The target is Rho GTPase-activating protein gacHH from Dictyostelium discoideum: SNKESLPFRRDVIEKVINHLRENSLDTEGIFRLSGNMESVRGIVKSFAHGEPNLSFEVHNISNALKHYLRSLDPPLIPYEFFLMLLDARKNEDAETIRNIFWKIPSDNRVVLTLLVDLMVKISENSNVNKMNSKNLSIVFGPTILKPRTPTLDRMALMTETQLQCGIIQTFIEDFHYIF

The starting antibody Fv, with its heavy (HC) and light (LC) chains each numbered sequentially: VH: EVQLVESGGDLVQPGGSLRLSCAASGFTFSSYWMNWVRQAPGKGLEWVSFISDDSSVIYYADSVKGRFTISRDNAKKSLYLQMTSLRAEDTAVYYCARDDWEYFDLWGQGTLVTVSS VL: EIVMTQSPATLSVSPGERATLSCRASQSVSSYLAWYQQKPGQAPRRLIYGASTRATGIPARFSGSGSGTEFTLTISSLQSEDFAIYYCQQYEDWPLTFGGGTKVEIK

Predicted complex (target, then binder):
């Protein structure tokens, strides 16, 4: 979309992820169910200003993180890694995915590690929260991994989306190997 | 109170187009992933398409890729299926289905699409 | 794509008797398997998810078992309202796929 891009604030994202790690592992539908959109917009604004307001119900916080990450430009995984990761996923090459991950700038790597670790913890409790690795990959695939110039070809877009989700699923399922 | 209602099924000629709609009520539509599932007369169920809550992830069955487009309007609590280049094998009752972690907990009553010359 | 095969295609059973329906996956789906009931002119109704967990409101006579590639739906004492078509569906991987159905009919 043509929405305003937001600055990358590592310290803010770390605080939000730590809050969610402490408060969301038992929450049904975390990251999938919506929050109150007025509250979510206000929380995203607090993230962008560097002063995260976490005094809200957990669904509002998780939705705010999702919207914040979607609004980053460049995205959490920088644009130059997009095609390399998709190609490695297409070839089912986890070793290459791992090698690419370690080339990502260090601040982005730290945040991505914390985010995927949170997803691993959520997925390990999916009997309670209902969010397995595939569900989480649908939420986060297009959110953190996207092309600089989106394709207009619907078939190519669908293939890219499947690979984007597949990369996040690989991150979660092979966490200890890749990270 | 919680329900899904499909509409737009009709008789069309091969090569034609048709738009199906699904109206949701009694639940927070914008929180749910949604699907279309179809059933040819006298046959079994076939998953057709998936759309996530914010439309950022969309999947199609191979049999419909390039011809069908799933979409949603969360403000109108509505799900859509735009069908083009229709074929005889697309003849089916089309169900709107609410995704409950990739199985379907709420189904509409379906709308019949007949593709015949 | 994961192919789901149901057997038998038709099962003739007397009321009060036990019905056993089989569902086989072409590759492991772990426990990501659901069962649906469909009566004539109606939409499918969820019965079981996670291979063995009954959905809310489903009578105890319905039970599911299995994991991996082999799954069974058992109806322990058939009631008149249980004569219907039953479908299994895997949700391990995309595309989501259904079995061909087993029609349970009165003998």
């Amino acid at each position: 979309s043509n929405k305003e891009s937001l600055p990358f604030r590592r310290d803010v994202i770390e605080k939000v992820i730590n809050h969610l790690r402490e408060n969301s592992l038992d929450t049904e539908g975390i990251f999938r169910l919506s929050g109150n959109m007025e509250s979510v917009r206000g929380i995203v604004k607090s993230f962008a200003h560097g002063e995260p307001n976490l005094s809200f119900e957990v669904h509002n916080i998780s939705n705010a993180l999702k919207h914040y990450l979607r609004s980053l430009d460049p995205p959490l995984i920088p644009y130059e890694f997009f095609l390399m990761l998709l190609d490695a996923r297409k070839n089912e090459d986890a070793e290459t995915i791992r090698n690419i991950f370690w080339k990502i700038p260090s601040d982005n790597r730290v945040v991505l590690t914390l985010l995927v670790d949170l997803m691993v913890k959520i997925s390990e409790n999916s009997n309670v929260n209902k969010m397995n690795s595939k569900n989480l990959s649908i939420v986060f695939g297009p959110t953190i991994l996207k092309p600089r110039t989106p394709t207009l070809d619907r078939m190519a877009l669908m293939t890219e989306t499947q690979l984007q989700c597949g990369i996040i699923q690989t991150f979660i399922e092979d966490f200890h190997y890749i990270f | 109170e919680v329900q899904l209602v499909e509409s737009g099924g009709d008789l069309v000629q091969p090569g034609g187009s048709l738009r199906l709609s699904c109206a949701a009520s009694g639940f927070t539509f914008s929180s749910y992933w949604m699907n279309w599932v179809r059933q040819a007369p006298g046959k079994g169920l076939e998953w057709v398409s998936f759309i996530s809550d914010d439309s950022s992830v969309i999947y199609y069955a191979d049999s419909v890729k390039g011809r069908f487009t799933i979409s949603r309007d969360n403000a109108k609590k509505s799900l859509y299926l735009q069908m083009t280049s229709l074929r005889a094998e697309d003849t089916a009752v089309y169900y709107c289905a609410r995704d409950d972690w990739e199985y379907f907990d709420l189904w509409g009553q379906g709308t019949l699409v007949t593709v015949s010359s | 794509e994961i192919v789901m095969t149901q057997s038998p295609a038709t099962l003739s059973v007397s009321p009060g008797e036990r019905a056993t329906l089989s569902c086989r996956a072409s590759q492991s789906v772990s426990s990501y398997l659901a069962w649906y009931q469909q009566k004539p002119g109606q939409a499918p109704r969820r019965l079981i998810y996670g291979a063995s967990t009954r959905a809310t409101g489903i009578p105890a006579r319905f039970s599911g078992s299995g994991s991996g590639t082999e799954f069974t739906l058992t109806i322990s004492s058939l009631q008149s309202e249980d004569f219907a078509i039953y479908y299994c569906q895997q949700y391990e991987d995309w595309p989501l796929t259904f079995g061909g159905g087993t029609k349970v009919e009165i003998k």

All structures and effects on binding here are computed, not measured.

In the model, do tyrosine in place of LC Ser30, aspartate in place of LC Tyr32 and tyrosine in place of LC Gly50 tighten or loosen the complex? They are predicted to loosen it greatly. Of the original residues, only LC Tyr32 even grazes the target, at Asn132. The variant cannot be placed reliably, so contacts do not explain the loss.

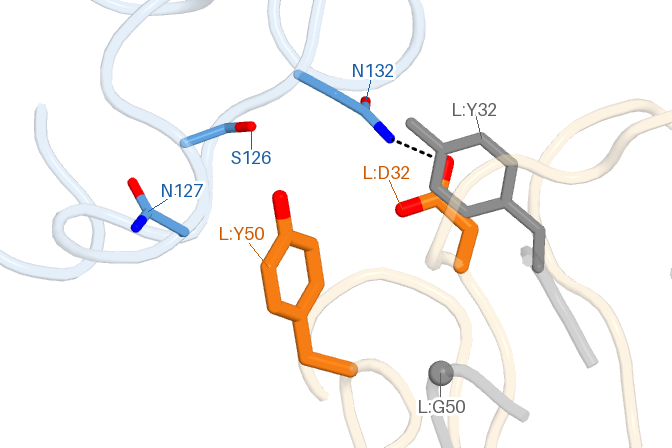
Aspartate in place of LC Tyr32 and tyrosine in place of LC Gly50, with old side chains gray, new ones orange, and target Ser126, Asn127 and Asn132 blue. Dashes in these pictures mark polar contacts in a single prediction; the text counts only contacts that most of the models share.

Does tyrosine in place of HC Ser52, with the same LC Tyr30 and Asp32, help, hurt or do nothing? It hurts predicted binding badly, again leaving no dependable pose. HC Ser52 brushes target Ile138, so a ring there might be crowded, but the LC pair could equally be responsible.

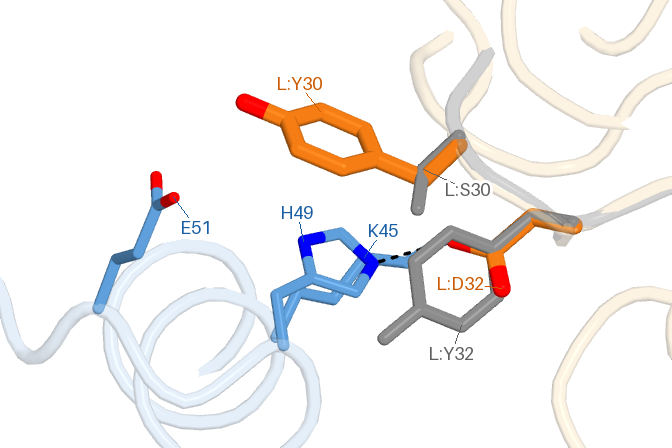
LC Asp32 and Tyr30 with target Lys45, His49 and Glu51, the old binder overlaid on the new pose.

Which binds more strongly, the starting design or one with threonine in place of HC Ser31? The starting design is predicted to, and it remains the current lead. Its serine hydrogen-bonds to target Ser34, including the backbone. Threonine keeps a hydroxyl, but its branching may fit poorly; the variant's pose is too uncertain to tell.

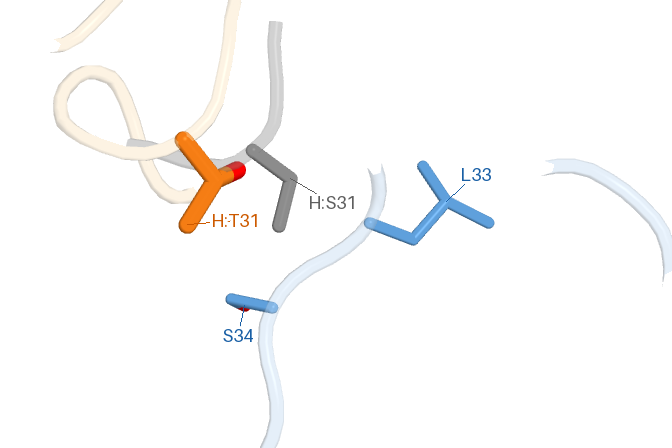
Threonine in place of HC Ser31, beside target Leu33 and Ser34.

What is the net effect of glutamate in place of HC Asp100 and aspartate in place of LC Gly50? A large predicted gain, which makes this the current lead. HC Asp100 only skims target Arg32, whereas the glutamate hydrogen-bonds to it through its own backbone. LC Asp50 forms a salt bridge with target Lys130, where glycine offers nothing. Nearby, HC Glu102 gains a salt bridge to target Arg32, and LC Asp93 settles against target Lys134. Acidic groups plausibly suit this basic patch, though neither mutation can be credited alone.

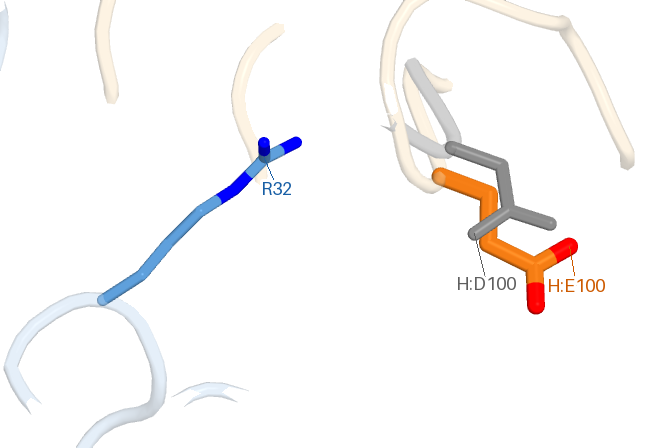
Glutamate in place of HC Asp100, beside target Arg32.

Do aspartate in place of HC Glu102 and tryptophan in place of LC Tyr91 improve, impair or maintain binding? They are expected to impair it severely. Unlike the tyrosine, the tryptophan rests against target Lys134 and Ile138. The shorter acid keeps a hydrogen bond to target Asn135 and adds one to Asn132, but loses the Arg32 salt bridge. The bridge from LC Asp50 to target Lys130 also goes.

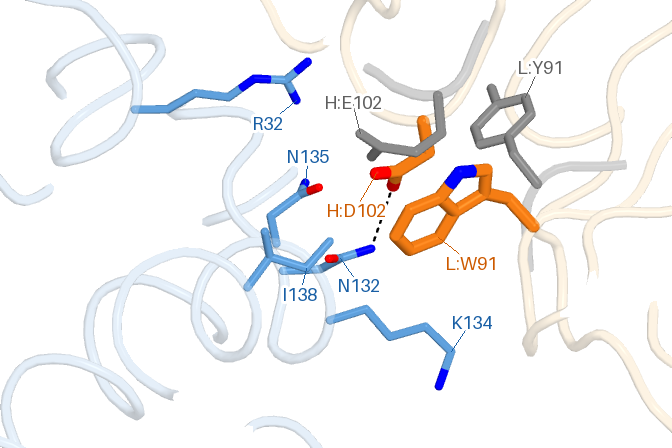
HC Asp102 and LC Trp91 with target Arg32, Asn132, Lys134, Asn135 and Ile138.

Would arginine in place of LC Ser30 outcompete the current lead? The model suggests it would probably lose. Neither residue holds a contact, so any effect seems indirect. LC Tyr32 gains a hydrogen bond to target Ser126, while HC Thr69 and Trp101 lose contact with target Arg154 and Met131, respectively.

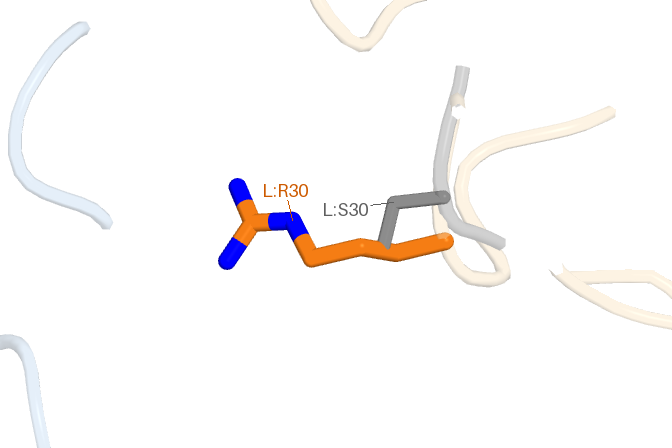
Arginine in place of LC Ser30, with no target residue near enough to draw.

Is the complex tighter or looser with histidine in place of HC Asn35, isoleucine in place of HC Leu106, tryptophan in place of LC Tyr91 and tyrosine in place of LC Glu92? Looser, as modelled. Neither HC position engages the target, and LC Trp91 again meets target Lys134 and Ile138. LC Tyr92 keeps the backbone hydrogen bond to that lysine but, being uncharged, gives up the salt bridge. This step isolates no single cause.

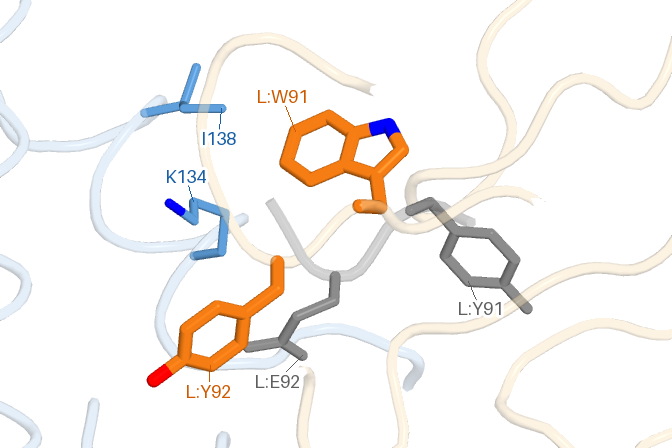
LC Tyr92 and Trp91 with target Lys134 and Ile138.

Does it help or hurt to combine asparagine in place of HC Ser31, threonine in place of HC Ser52, arginine in place of LC Ser30, aspartate in place of LC Tyr32 and tyrosine in place of LC Glu92? It helps predicted binding, and all five enter the current lead. HC Asn31 preserves a hydrogen bond to target Ser34, HC Thr52 still only brushes target Ile138, and LC Arg30 finds no stable partner. LC Asp32 and Tyr92 give up bonds to target Asn132 and Lys134, respectively. The contacts leave this gain unexplained.

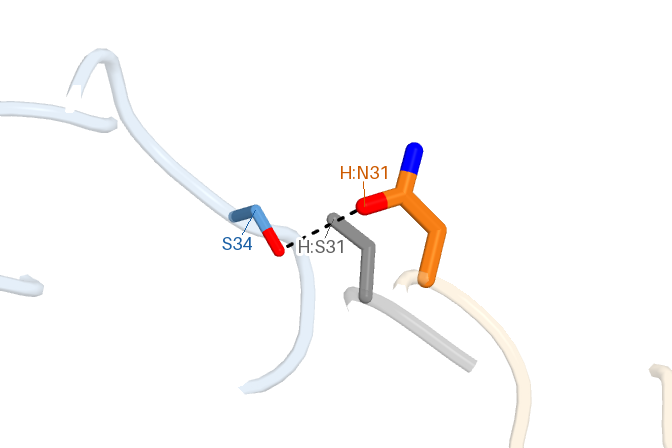
Asparagine in place of HC Ser31, beside target Ser34.

How does leucine in place of HC Tyr59 rank against the current lead? The lead is predicted to bind more strongly. Both side chains lie against target Gln162, but with leucine, HC Lys65 loses contact with target Met158. The broad ring may better support this edge of the interface.

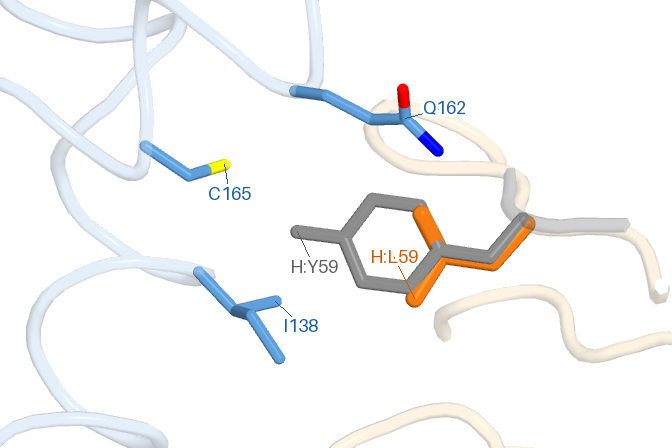
Leucine in place of HC Tyr59, with target Ile138, Gln162 and Cys165.

What is the net effect of histidine in place of HC Asn35, alanine in place of HC Tyr103 and tryptophan in place of LC Tyr91? Essentially none is predicted, so the current lead stays. Neither HC position makes a lasting contact. The tryptophan adds its packing against target Lys134 and Ile138, while HC Glu100 and Glu102 lose bonds to target Arg32. Gains and losses may cancel.

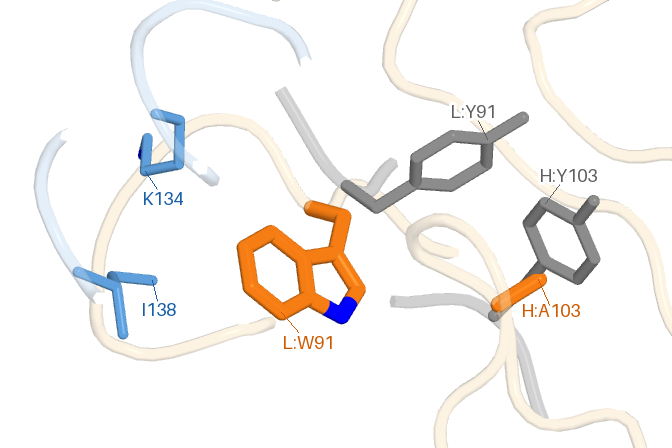
LC Trp91 and HC Ala103 with target Lys134 and Ile138.

Do aspartate in place of HC Glu102 and tyrosine in place of LC Asp50 improve, impair or maintain binding? They impair it sharply in the model. The HC acid switches its salt bridge from target Arg32 to Lys134, and LC Tyr50 leans on target Asn127 instead of pairing with Lys130. Disturbing both charge pairs may account for the loss.

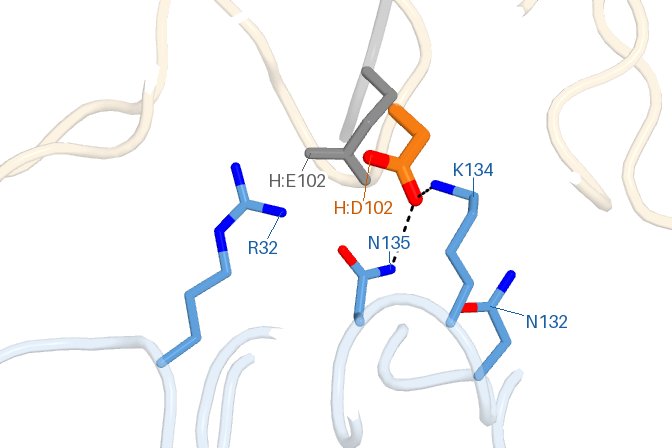
Aspartate in place of HC Glu102, with target Arg32, Asn132, Lys134 and Asn135.

Would a variant with tyrosine in place of LC Asp50 and tryptophan in place of LC Tyr91 outcompete the current lead? No, it is predicted to lose by a wide margin. The tryptophan packs as before, but the tyrosine trades a salt bridge for glancing contact with target Lys130 and Asn132. Since LC Trp91 also appears in a neutral step, the tyrosine is the likelier cause.

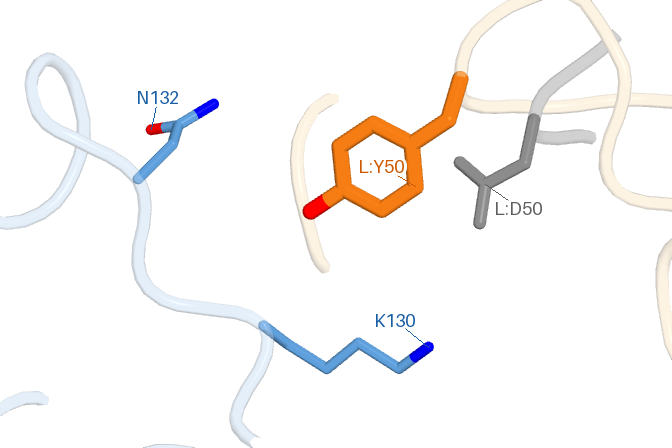
Tyrosine in place of LC Asp50, with target Lys130 and Asn132.

Do aspartate in place of HC Gly66, lysine in place of HC Glu100 and tryptophan in place of LC Tyr91 tighten or loosen the modelled complex? They tighten it slightly and join the current lead. LC Trp91 adds contact with target Lys134 and Ile138. HC Asp66, like the glycine, stays at the fringe near target Met155, while HC Tyr60 gains a hydrogen bond to target Arg154. HC Lys100 loses the backbone bond to target Arg32, and the salt bridges from HC Glu102 and LC Asp50 disappear. The new contacts may narrowly outweigh these losses.

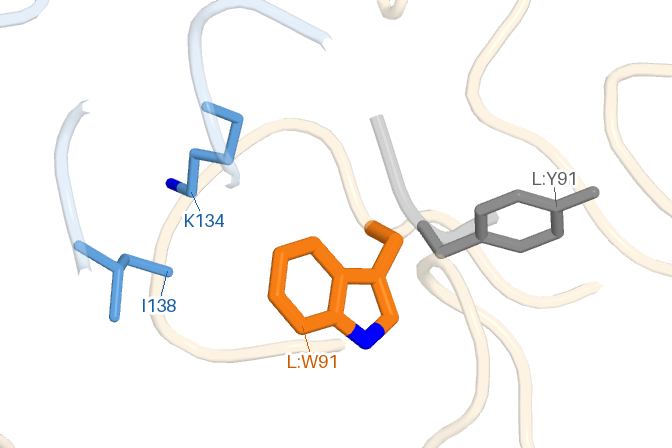
Tryptophan in place of LC Tyr91, with target Lys134 and Ile138.

Is aspartate in place of HC Trp101 helpful, harmful or neutral? Harmful, by prediction. The tryptophan hydrogen-bonds to target Glu28 and lies across Glu28, Gly29, Arg32, Leu33 and Lys130. Aspartate still touches that lysine and forms a salt bridge with the arginine, but a charge pair apparently cannot replace so much packing.

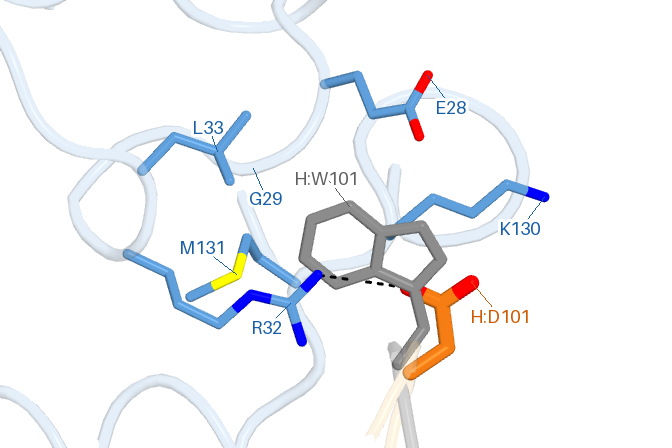
Aspartate in place of HC Trp101, with target Glu28, Gly29, Arg32, Leu33, Lys130 and Met131.

Which binds more strongly, the current lead or a variant with leucine in place of HC Trp101? The lead is computed to be stronger. Leucine retains much of the packing but loses target Leu33 and the Glu28 hydrogen bond. Even with the LC Asp50 salt bridge restored, a smaller hydrophobic group seems insufficient.

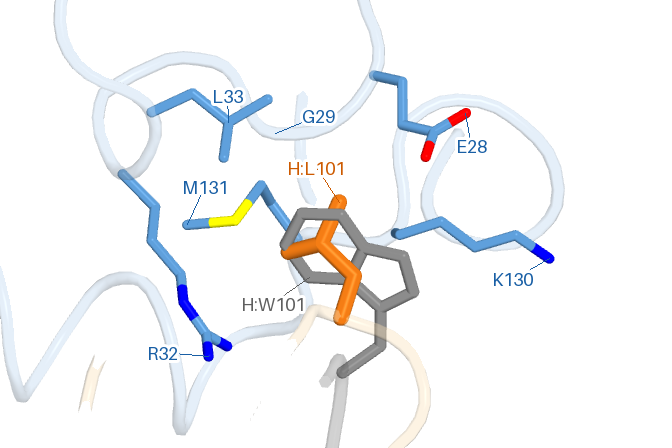
Leucine in place of HC Trp101, with target Glu28, Gly29, Arg32, Leu33, Lys130 and Met131.

The best design overall carries HC Asn31, Thr52, Asp66 and Lys100 with LC Arg30, Asp32, Asp50, Trp91 and Tyr92. Its interface is confidently modelled, and it is predicted to bind far better than the start: VH: EVQLVESGGDLVQPGGSLRLSCAASGFTFSNYWMNWVRQAPGKGLEWVSFITDDSSVIYYADSVKDRFTISRDNAKKSLYLQMTSLRAEDTAVYYCARDKWEYFDLWGQGTLVTVSS VL: EIVMTQSPATLSVSPGERATLSCRASQSVRSDLAWYQQKPGQAPRRLIYDASTRATGIPARFSGSGSGTEFTLTISSLQSEDFAIYYCQQWYDWPLTFGGGTKVEIK

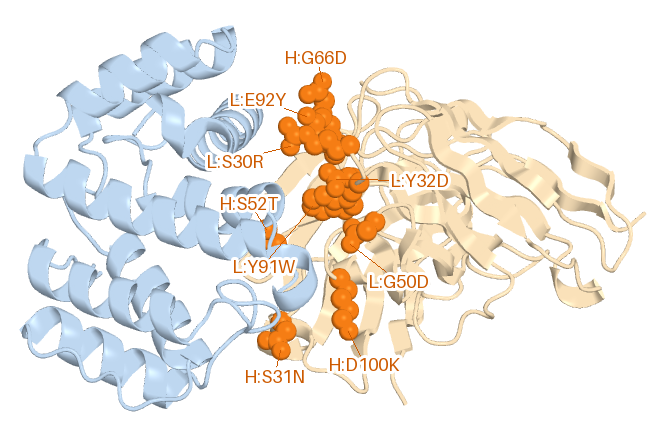
The final complex, with the target pale blue, the binder pale orange and side chains that differ from the start as orange spheres.

The predictions favor aromatic packing surrounded by polar and acidic partners for the target's basic residues. Single mutations give the clearest evidence: tryptophan is preferred at HC 101, against the target's loops, and tyrosine at HC 59, against target Gln162. At HC 31, serine or asparagine hydrogen-bonds to target Ser34, while threonine fares worse than serine.

In the final model, HC Trp33, HC Val57 and LC Trp91 cover the helical surface around target Ile138, and the HC framework holds target Arg154. HC Asp54, HC Asp99 and LC Asp93 pair with target Arg70, Arg32 and Lys134, respectively, and LC Arg30 now reaches target Glu173. Most of these contacts are untested individually.

Combined mutations point, less directly, to glutamate at HC 102 and aspartate at LC 50, although their salt bridges do not survive in the final model. The predictions argue against shortening HC Glu102, putting tyrosine at LC 50, or trading the rings of HC Tyr59 and Trp101 for smaller side chains.